# A helical minibinder against an actinomycete cupin protein

An arginine stands out from a helix near the C-terminal end of the target, a cupin type-1 domain-containing protein from Actinomycetes. Around it, leucines, glutamates and proline-rich loops form the site for a 93-residue minibinder. All structures and changes in binding described here come from computation, not experiment.

Target sequence: MTFISDVTDGFTLGPGEGRPIGHQVNLKVGQEHTPNLLAVECEFAPGFDVGAHSHSTHEEIFYVLEGEVEFFAFQPKVITSEPGSWTQWESKTGQKVTRATPGTVLYVPKGTPHGFRNPGDVKMRFLLVGTPAGHENYQQEIADLLASPPKDEEDLRRAVEEIRRRNHTEQLTPAVRAPSDM

Starting binder sequence: RRRRRRDDDDEDAEEAMRMVAYLMVDFVKAMGINRRQRRELMRILREAFEDGLSEEEIARRLRRFFRENGFDERDANEFIAAVLRIVAYVRNR

Predicted starting complex, target first:
Amino acid sequence: MTFISDVTDGFTLGPGEGRPIGHQVNLKVGQEHTPNLLAVECEFAPGFDVGAHSHSTHEEIFYVLEGEVEFFAFQPKVITSEPGSWTQWESKTGQKVTRATPGTVLYVPKGTPHGFRNPGDVKMRFLLVGTPAGHENYQQEIADLLASPPKDEEDLRRAVEEIRRRNHTEQLTPAVRAPSDM
Amino acid sequence: RRRRRRDDDDEDAEEAMRMVAYLMVDFVKAMGINRRQRRELMRILREAFEDGLSEEEIARRLRRFFRENGFDERDANEFIAAVLRIVAYVRNR
Repeated sequence: MTFISDVTDGFTLGPGEGRPIGHQVNLKVGQEHTPNLLAVECEFAPGFDVGAHSHSTHEEIFYVLEGEVEFFAFQPKVITSEPGSWTQWESKTGQKVTRATPGTVLYVPKGTPHGFRNPGDVKMRFLLVGTPAGHENYQQEIADLLASPPKDEEDLRRAVEEIRRRNHTEQLTPAVRAPSDM
Repeated sequence: RRRRRRDDDDEDAEEAMRMVAYLMVDFVKAMGINRRQRRELMRILREAFEDGLSEEEIARRLRRFFRENGFDERDANEFIAAVLRIVAYVRNR
């Protein structure tokens, strides 16, 4: 009889350690370690708005570490497409966008519309955990595209749309990236 | 005191245009900007960046473009704010 066998050792990462993805994401645990868990630390400048979107293949939690975050995770009564319009959305049960501070958690079920932006004047920072692993590939593909974009604007648009399709992500309102993320 | 070189302004303009191109990916769809309007908007921005126009002047040109093309003022202001953040970033690093 074996009490512990055939297990994989874990590891510790110190502050700031991990694998960078672009300028704003630091991968802690992902598909290169396990199929089951994603953990990334993210930071975004004032004015960043990821846009309202959904992921059909994973669920997430956010844990706010620094700054303020406006976020939501619900099916809105009315979907609008204008930039920033999701900040006025409301669910059928009266949920509204939350202005969150450090220690706040957002839970995003699989397929649920969600989004976040930095409404403040300092960086916002959070831990994002997801299951299964693999969403970091979307982040990596976008970062790679931004580092070496096609010259033609229409080709860029098509590339972004294809990356989103491959990664099971539906964009509902515009993403507005902070300059430092580009 | 040292004057900025023209090459530095051209580099800033190219960087700003790259960032604006990415911003446009979602805005075009959300606002219903057609192909002709897209090209004109990018040309207006490139000229403004290359000429080193102030944030105020850039905003004025963009508001005029959106007004002349019948776009909602609130949506136009969101795009303009995003562009001005790009301009400030590029000029201050």

Every mutation is in the binder. Each mutant is built on and compared with the working design, the best one up to that point.

## Helix 1 and the target's C-terminal segment

The mutant D26->E ranks worse than the starting design. Either acid forms a salt bridge with target R164, rests on P174 and hydrogen-bonds to the A175 backbone, and the longer glutamate also lies against A175. Binder R35 gains a salt bridge to target E154, but binder Y22 and F27 lose touch with target V160 and P174, respectively. The extra length may displace these aromatic neighbors. D26 stays.

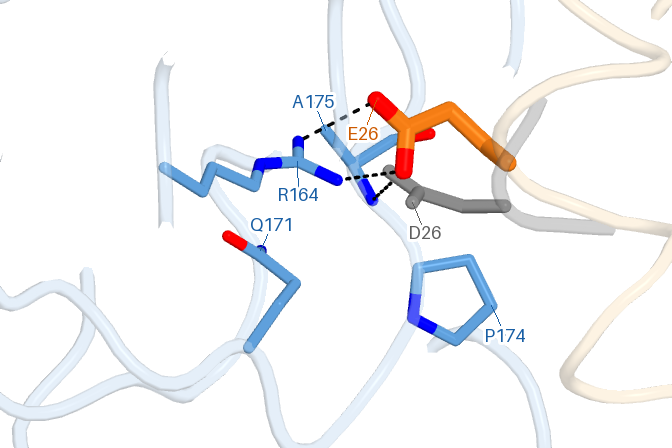
D26->E near target R164, P174 and A175, with the old side chain gray, the new one orange and target residues blue. Here and below, any dashes link polar atoms that lie close in one sampled model; some don't hold up in repeat predictions, and the text doesn't count them.

Combining Y22->G with F27->E ranks far worse, and the model cannot place this binder reliably. Y22 ordinarily covers target L146, V160, R177 and M182, while F27 lies on P83, P174 and V176. Removing one ring and replacing the other with a charge probably strips away much of the nonpolar interface, though the two effects cannot be separated.

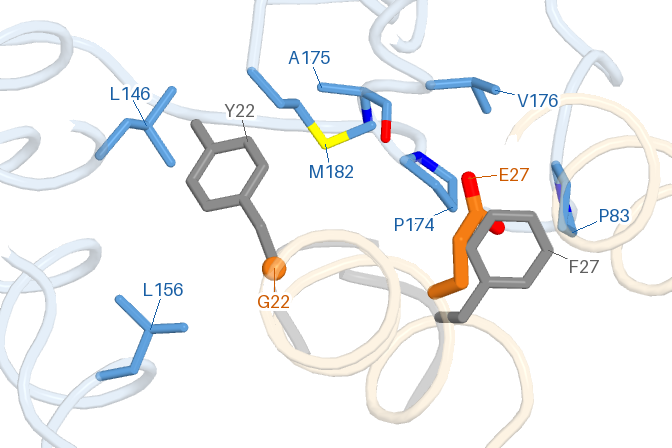
Y22->G and F27->E laid onto the earlier pose, with target P83, L146, V176 and M182.

Y22->F ranks better and becomes the working design. The ring gives up tyrosine's hydrogen bond to target R177 and its contacts with V160 and M182. It keeps L146 and now meets L145, P149 and L156. Without a hydroxyl to satisfy, it appears free to settle into this wholly nonpolar patch.

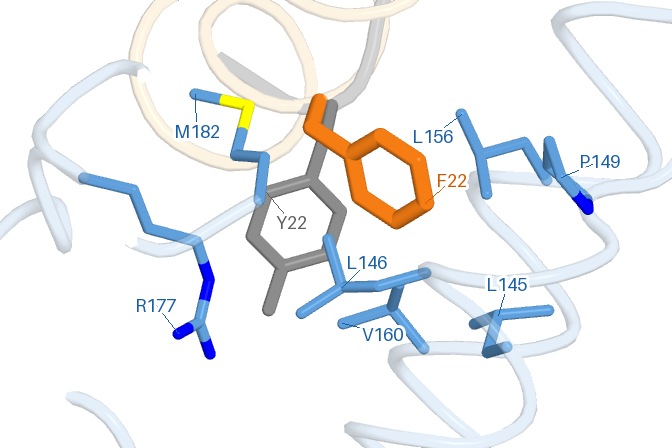
Y22->F among target L145, L146, P149, L156 and R177.

## Helix 4 and the target's prolines

With Y89->F, the ranking is essentially unchanged, and tyrosine is retained. Both rings lie against target P179 and S180, so the hydroxyl seems to add little.

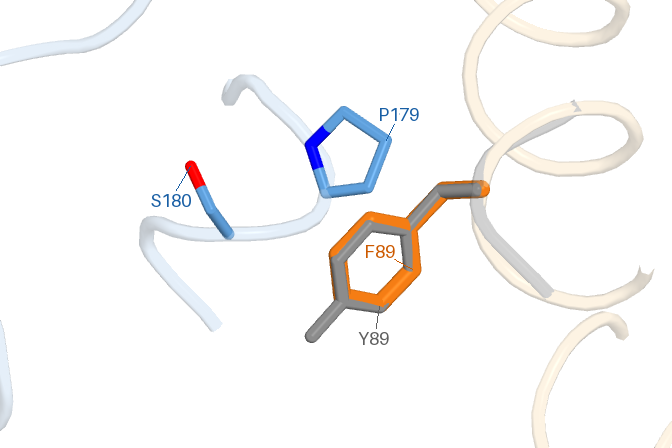
Y89->F beside target P179 and S180.

D75->L also ranks about level with the working design. Leucine touches target E82 and P83 as aspartate does, while removing a negative charge close to E82. That repulsion is presumably mild, and the mutation is not adopted.

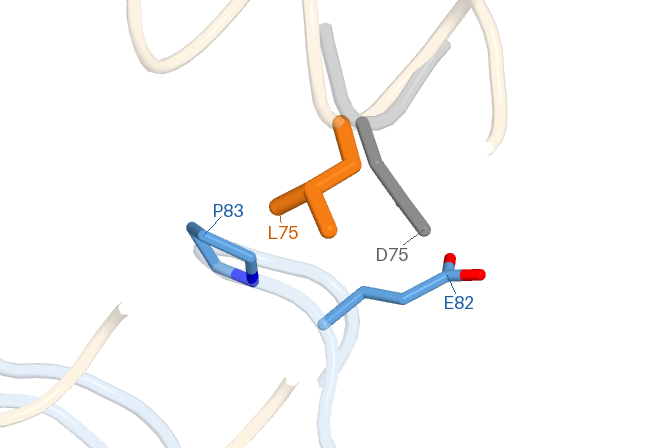
D75->L beside target E82 and P83.

The Y89->I mutant ranks far worse and yields no dependable model of the complex. Since phenylalanine is tolerated here, the likely requirement is a flat ring against target P179 and S180. Aromatic faces stack well on proline, which a short, branched isoleucine cannot imitate.

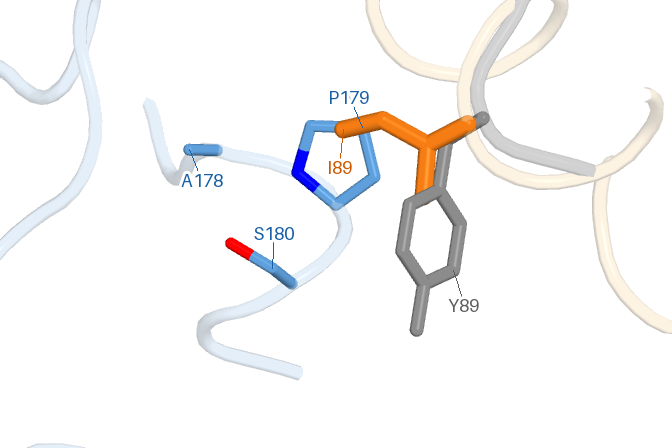
Y89->I laid onto the earlier pose, with target A178, P179 and S180.

## The middle of helix 1

Making F22->L gives a mutant that ranks worse. Of the target patch formed by L145, L146, P149 and L156, leucine reaches only L146. Hydrophobicity alone seems insufficient without the breadth of a ring, and F22 remains.

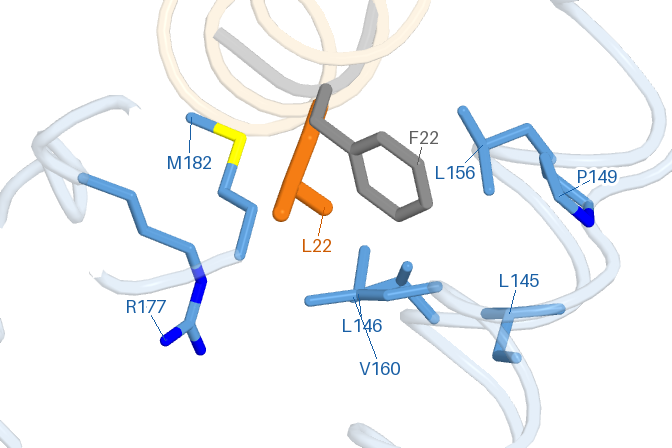
F22->L among target L145, L146, P149 and L156.

Together, D26->L and Y89->F rank far worse, leaving the binding mode uncertain. Because Y89->F alone is neutral in this same design, suspicion falls on D26->L. Leucine can neither pair with target R164 nor accept a hydrogen bond from the A175 backbone, and it would crowd these polar groups without satisfying them.

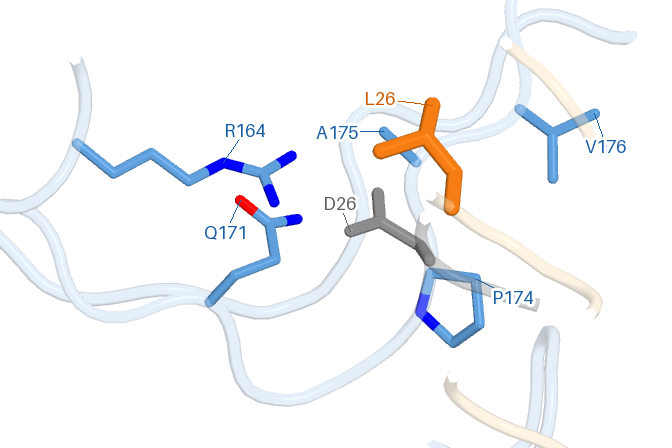
D26->L laid onto the earlier pose, with target R164, P174 and A175.

The pair D26->E and V28->S ranks better, and both mutations enter the working design. E26 preserves the links to target R164, P174 and the A175 backbone and adds side-chain contact with A175. V28 has no consistent partner, whereas S28 hydrogen-bonds to target R157. Binder M24 and R38 also come to lie against target E153 and R157, respectively, while binder L23, D75 and E78 lose packing contacts.

The serine's new bond is an attractive explanation, since D26->E alone ranks worse in the starting design. However, that comparison has tyrosine at position 22, and V28->S is never tested alone, so the gain belongs to the pair.

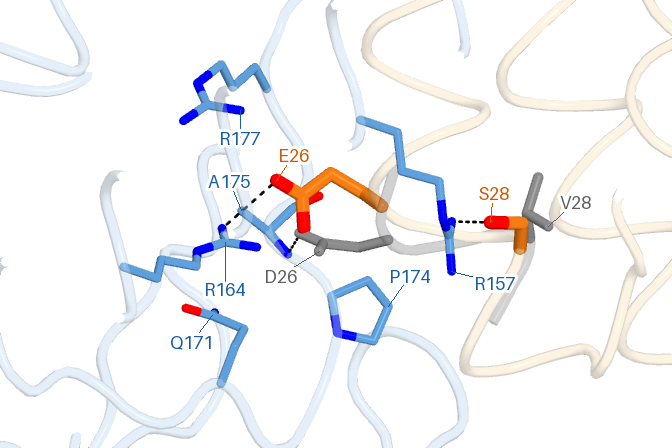
D26->E and V28->S near target R157, R164, P174 and A175.

## Around target E153

M42->G ranks far worse, with no trustworthy placement on the target. In the working design, this helix 2 methionine leans on target E153. Glycine removes that contact and also favors helices poorly, so the damage may extend to the binder's own fold.

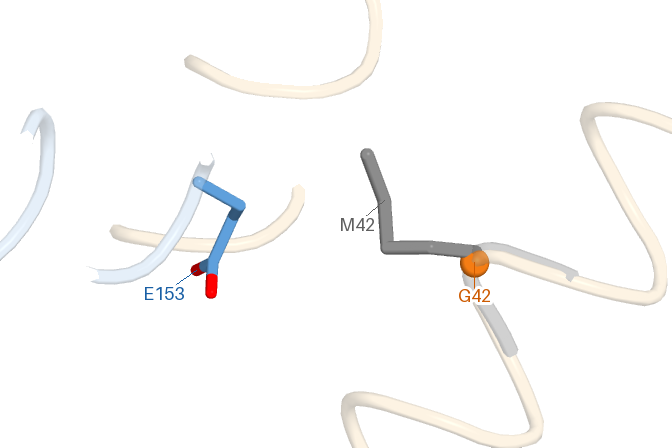
M42->G laid onto the earlier pose, with target E153.

A21->L makes no appreciable difference to the ranking and is set aside. Alanine only grazes target E153 and L156, while leucine makes fuller contact with K151 and E153. Binder R18 loses its hydrogen bond to the target M182 backbone. There seems to be room here, but little reward for putting a nonpolar group between charged residues.

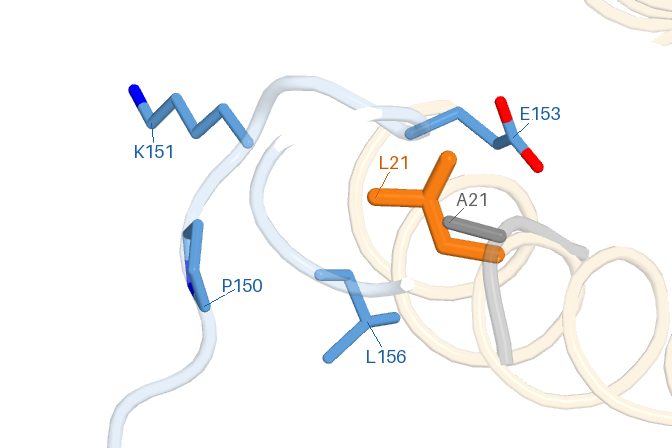
A21->L near target K151, E153 and L156.

Shortening another side chain with M24->A ranks far worse, and no reliable complex emerges. Methionine reaches target E153, which alanine is probably too short to do. That contact is a thin explanation for so large an effect, and M24 may also brace the binder's helices.

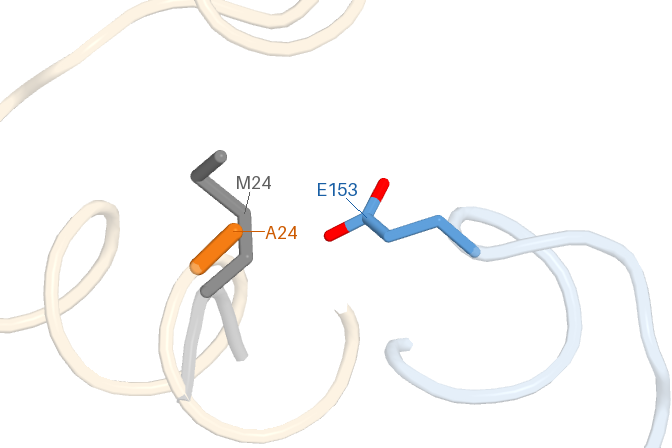
M24->A laid onto the earlier pose, with target E153.

## The flanks of the interface

The I86->T mutant ranks worse. Both residues merely brush target P179. The bond from binder R18 to the target M182 backbone disappears, but it also does so in the neutral A21->L mutant. The contacts therefore leave the result unexplained, although a polar threonine may support helix 4 less well.

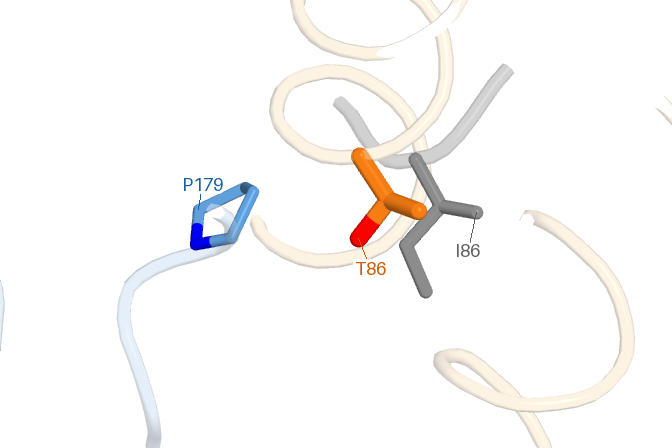
I86->T near target P179.

When A21->L is joined by D75->V, the mutant ranks about the same, and neither is kept. L21 meets target E153, and V75 replaces a like-charge encounter with packing against target E82 and P83. On helix 4, E78 gains contact with target P83, and R85 and I86 with P179. Helix 1 meanwhile loses the hydrogen bonds from R18 and S28 and the contact from M24, so gains and losses may cancel.

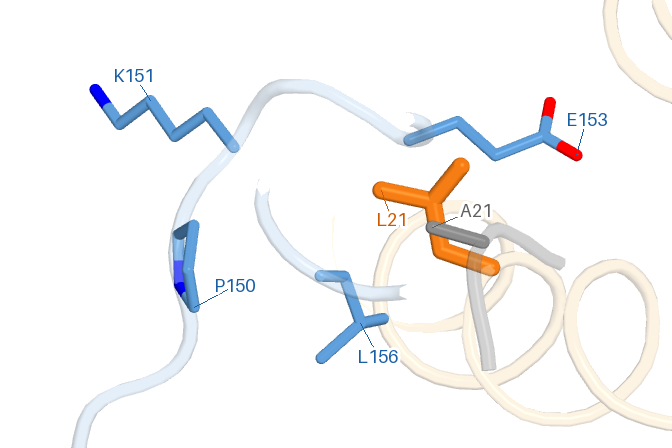
A21->L near target P150, K151, E153 and L156.

A30->R ranks far worse. Alanine sits against target S81 and P174, and arginine keeps these contacts, adds E82 and P83, and forms a salt bridge with E82. The richer contacts do not account for the outcome. One possibility is that a long, charged side chain is costly to fit where a methyl group suffices.

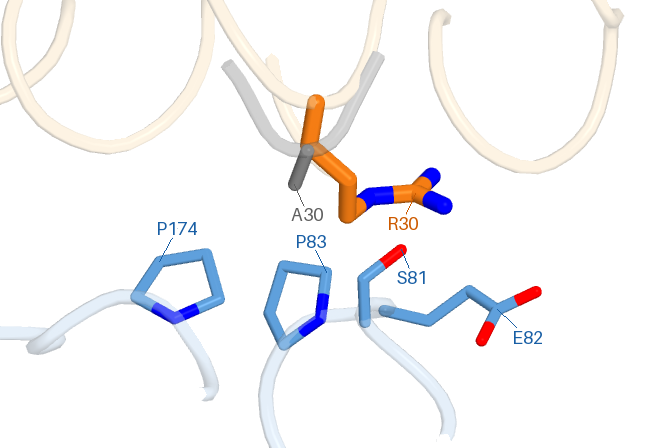
A30->R among target S81, E82, P83 and P174.

The helix 2 mutation R38->W likewise ranks far worse. Arginine forms salt bridges with target E153 and E154, despite lying near the positive R157. Tryptophan touches E153 and R157 and hydrogen-bonds to E153, but carries no charge. Binder R35 picks up a bridge to E154 and binder I86 reaches target M182, while M24 leaves E153. These shifts apparently cannot replace a cation facing the acidic pair.

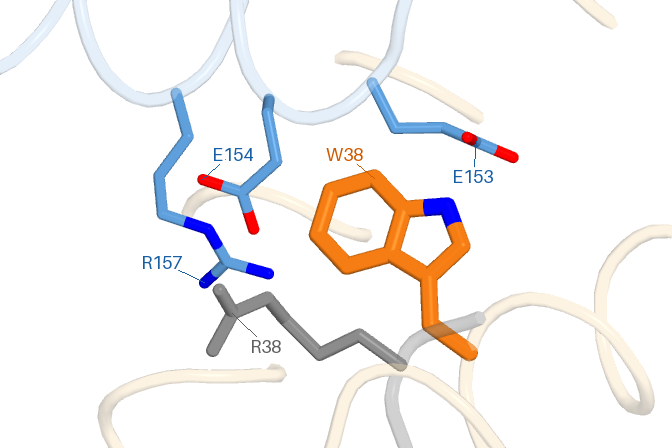
R38->W facing target E153, E154 and R157.

A82->H ranks better and is carried into the working design. On helix 4, alanine makes no lasting target contact, and histidine only just reaches target V176. Binder R85 gains contact with target P179, and binder D75 no longer sits close to the like charge of target E82. A small repositioning of the helix could be responsible, but the direct contact explains little.

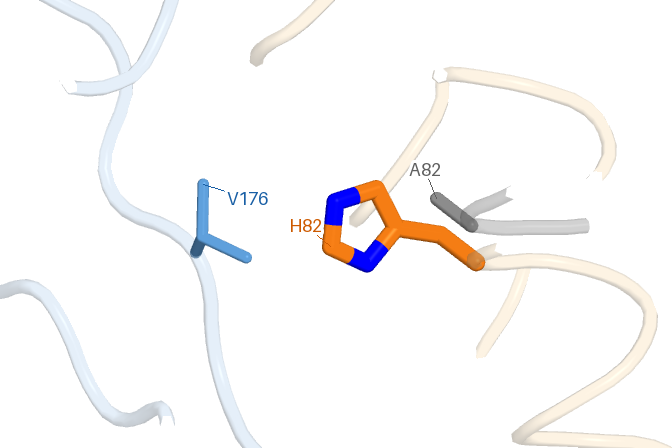
A82->H near target V176.

The combination of R5->T and D75->V leaves the ranking about where it is and is not retained. Position 5 stays clear of the target with either residue. V75 lightly touches target E82 and P83, which D75 no longer consistently reaches, and binder F27 regains target P174. Position 75 again appears permissive.

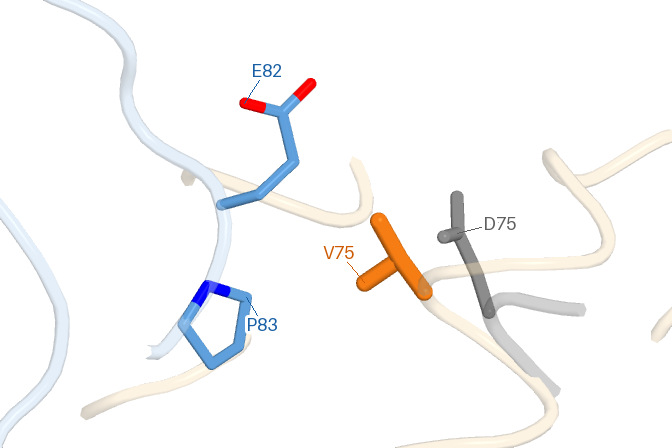
D75->V beside target E82 and P83.

## The resulting design and the site's preferences

The best design carries Y22->F, D26->E, V28->S and A82->H. It ranks far better than the start, and its interface is predicted with confidence.

Final binder sequence: RRRRRRDDDDEDAEEAMRMVAFLMVEFSKAMGINRRQRRELMRILREAFEDGLSEEEIARRLRRFFRENGFDERDANEFIAHVLRIVAYVRNR

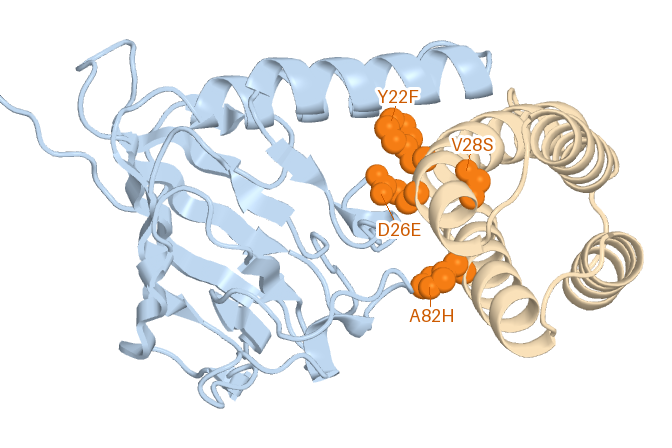
The final complex, with the target pale blue, the binder pale orange and side chains that differ from the start as orange spheres.

The predictions favor a nonpolar center on binder helix 1, with phenylalanine at 22 covering target L145, L146, P149, L156 and M182. Binder M19, V25 and F27 extend this surface in the model, though none is tested alone. Position 26 calls for an acid facing target R164 and the A175 backbone, with glutamate favored in the company of F22 and of S28, which bonds to target R157.

Around that center, the predictions favor arginine at binder position 38 opposite target E153 and E154, methionines at 24 and 42, and a small residue at 30. On helix 4 they favor an aromatic ring at 89 against target P179, isoleucine over threonine at 86, and histidine over alanine at 82. The substitutions tried at 5, 21 and 75 matter little.

The changes to avoid, by these predictions, are replacing the rings at 22 or 89 with aliphatic side chains, trimming M24 or M42, removing the charge at 26 or 38, and placing a bulky arginine at 30, even when the model shows it making new contacts.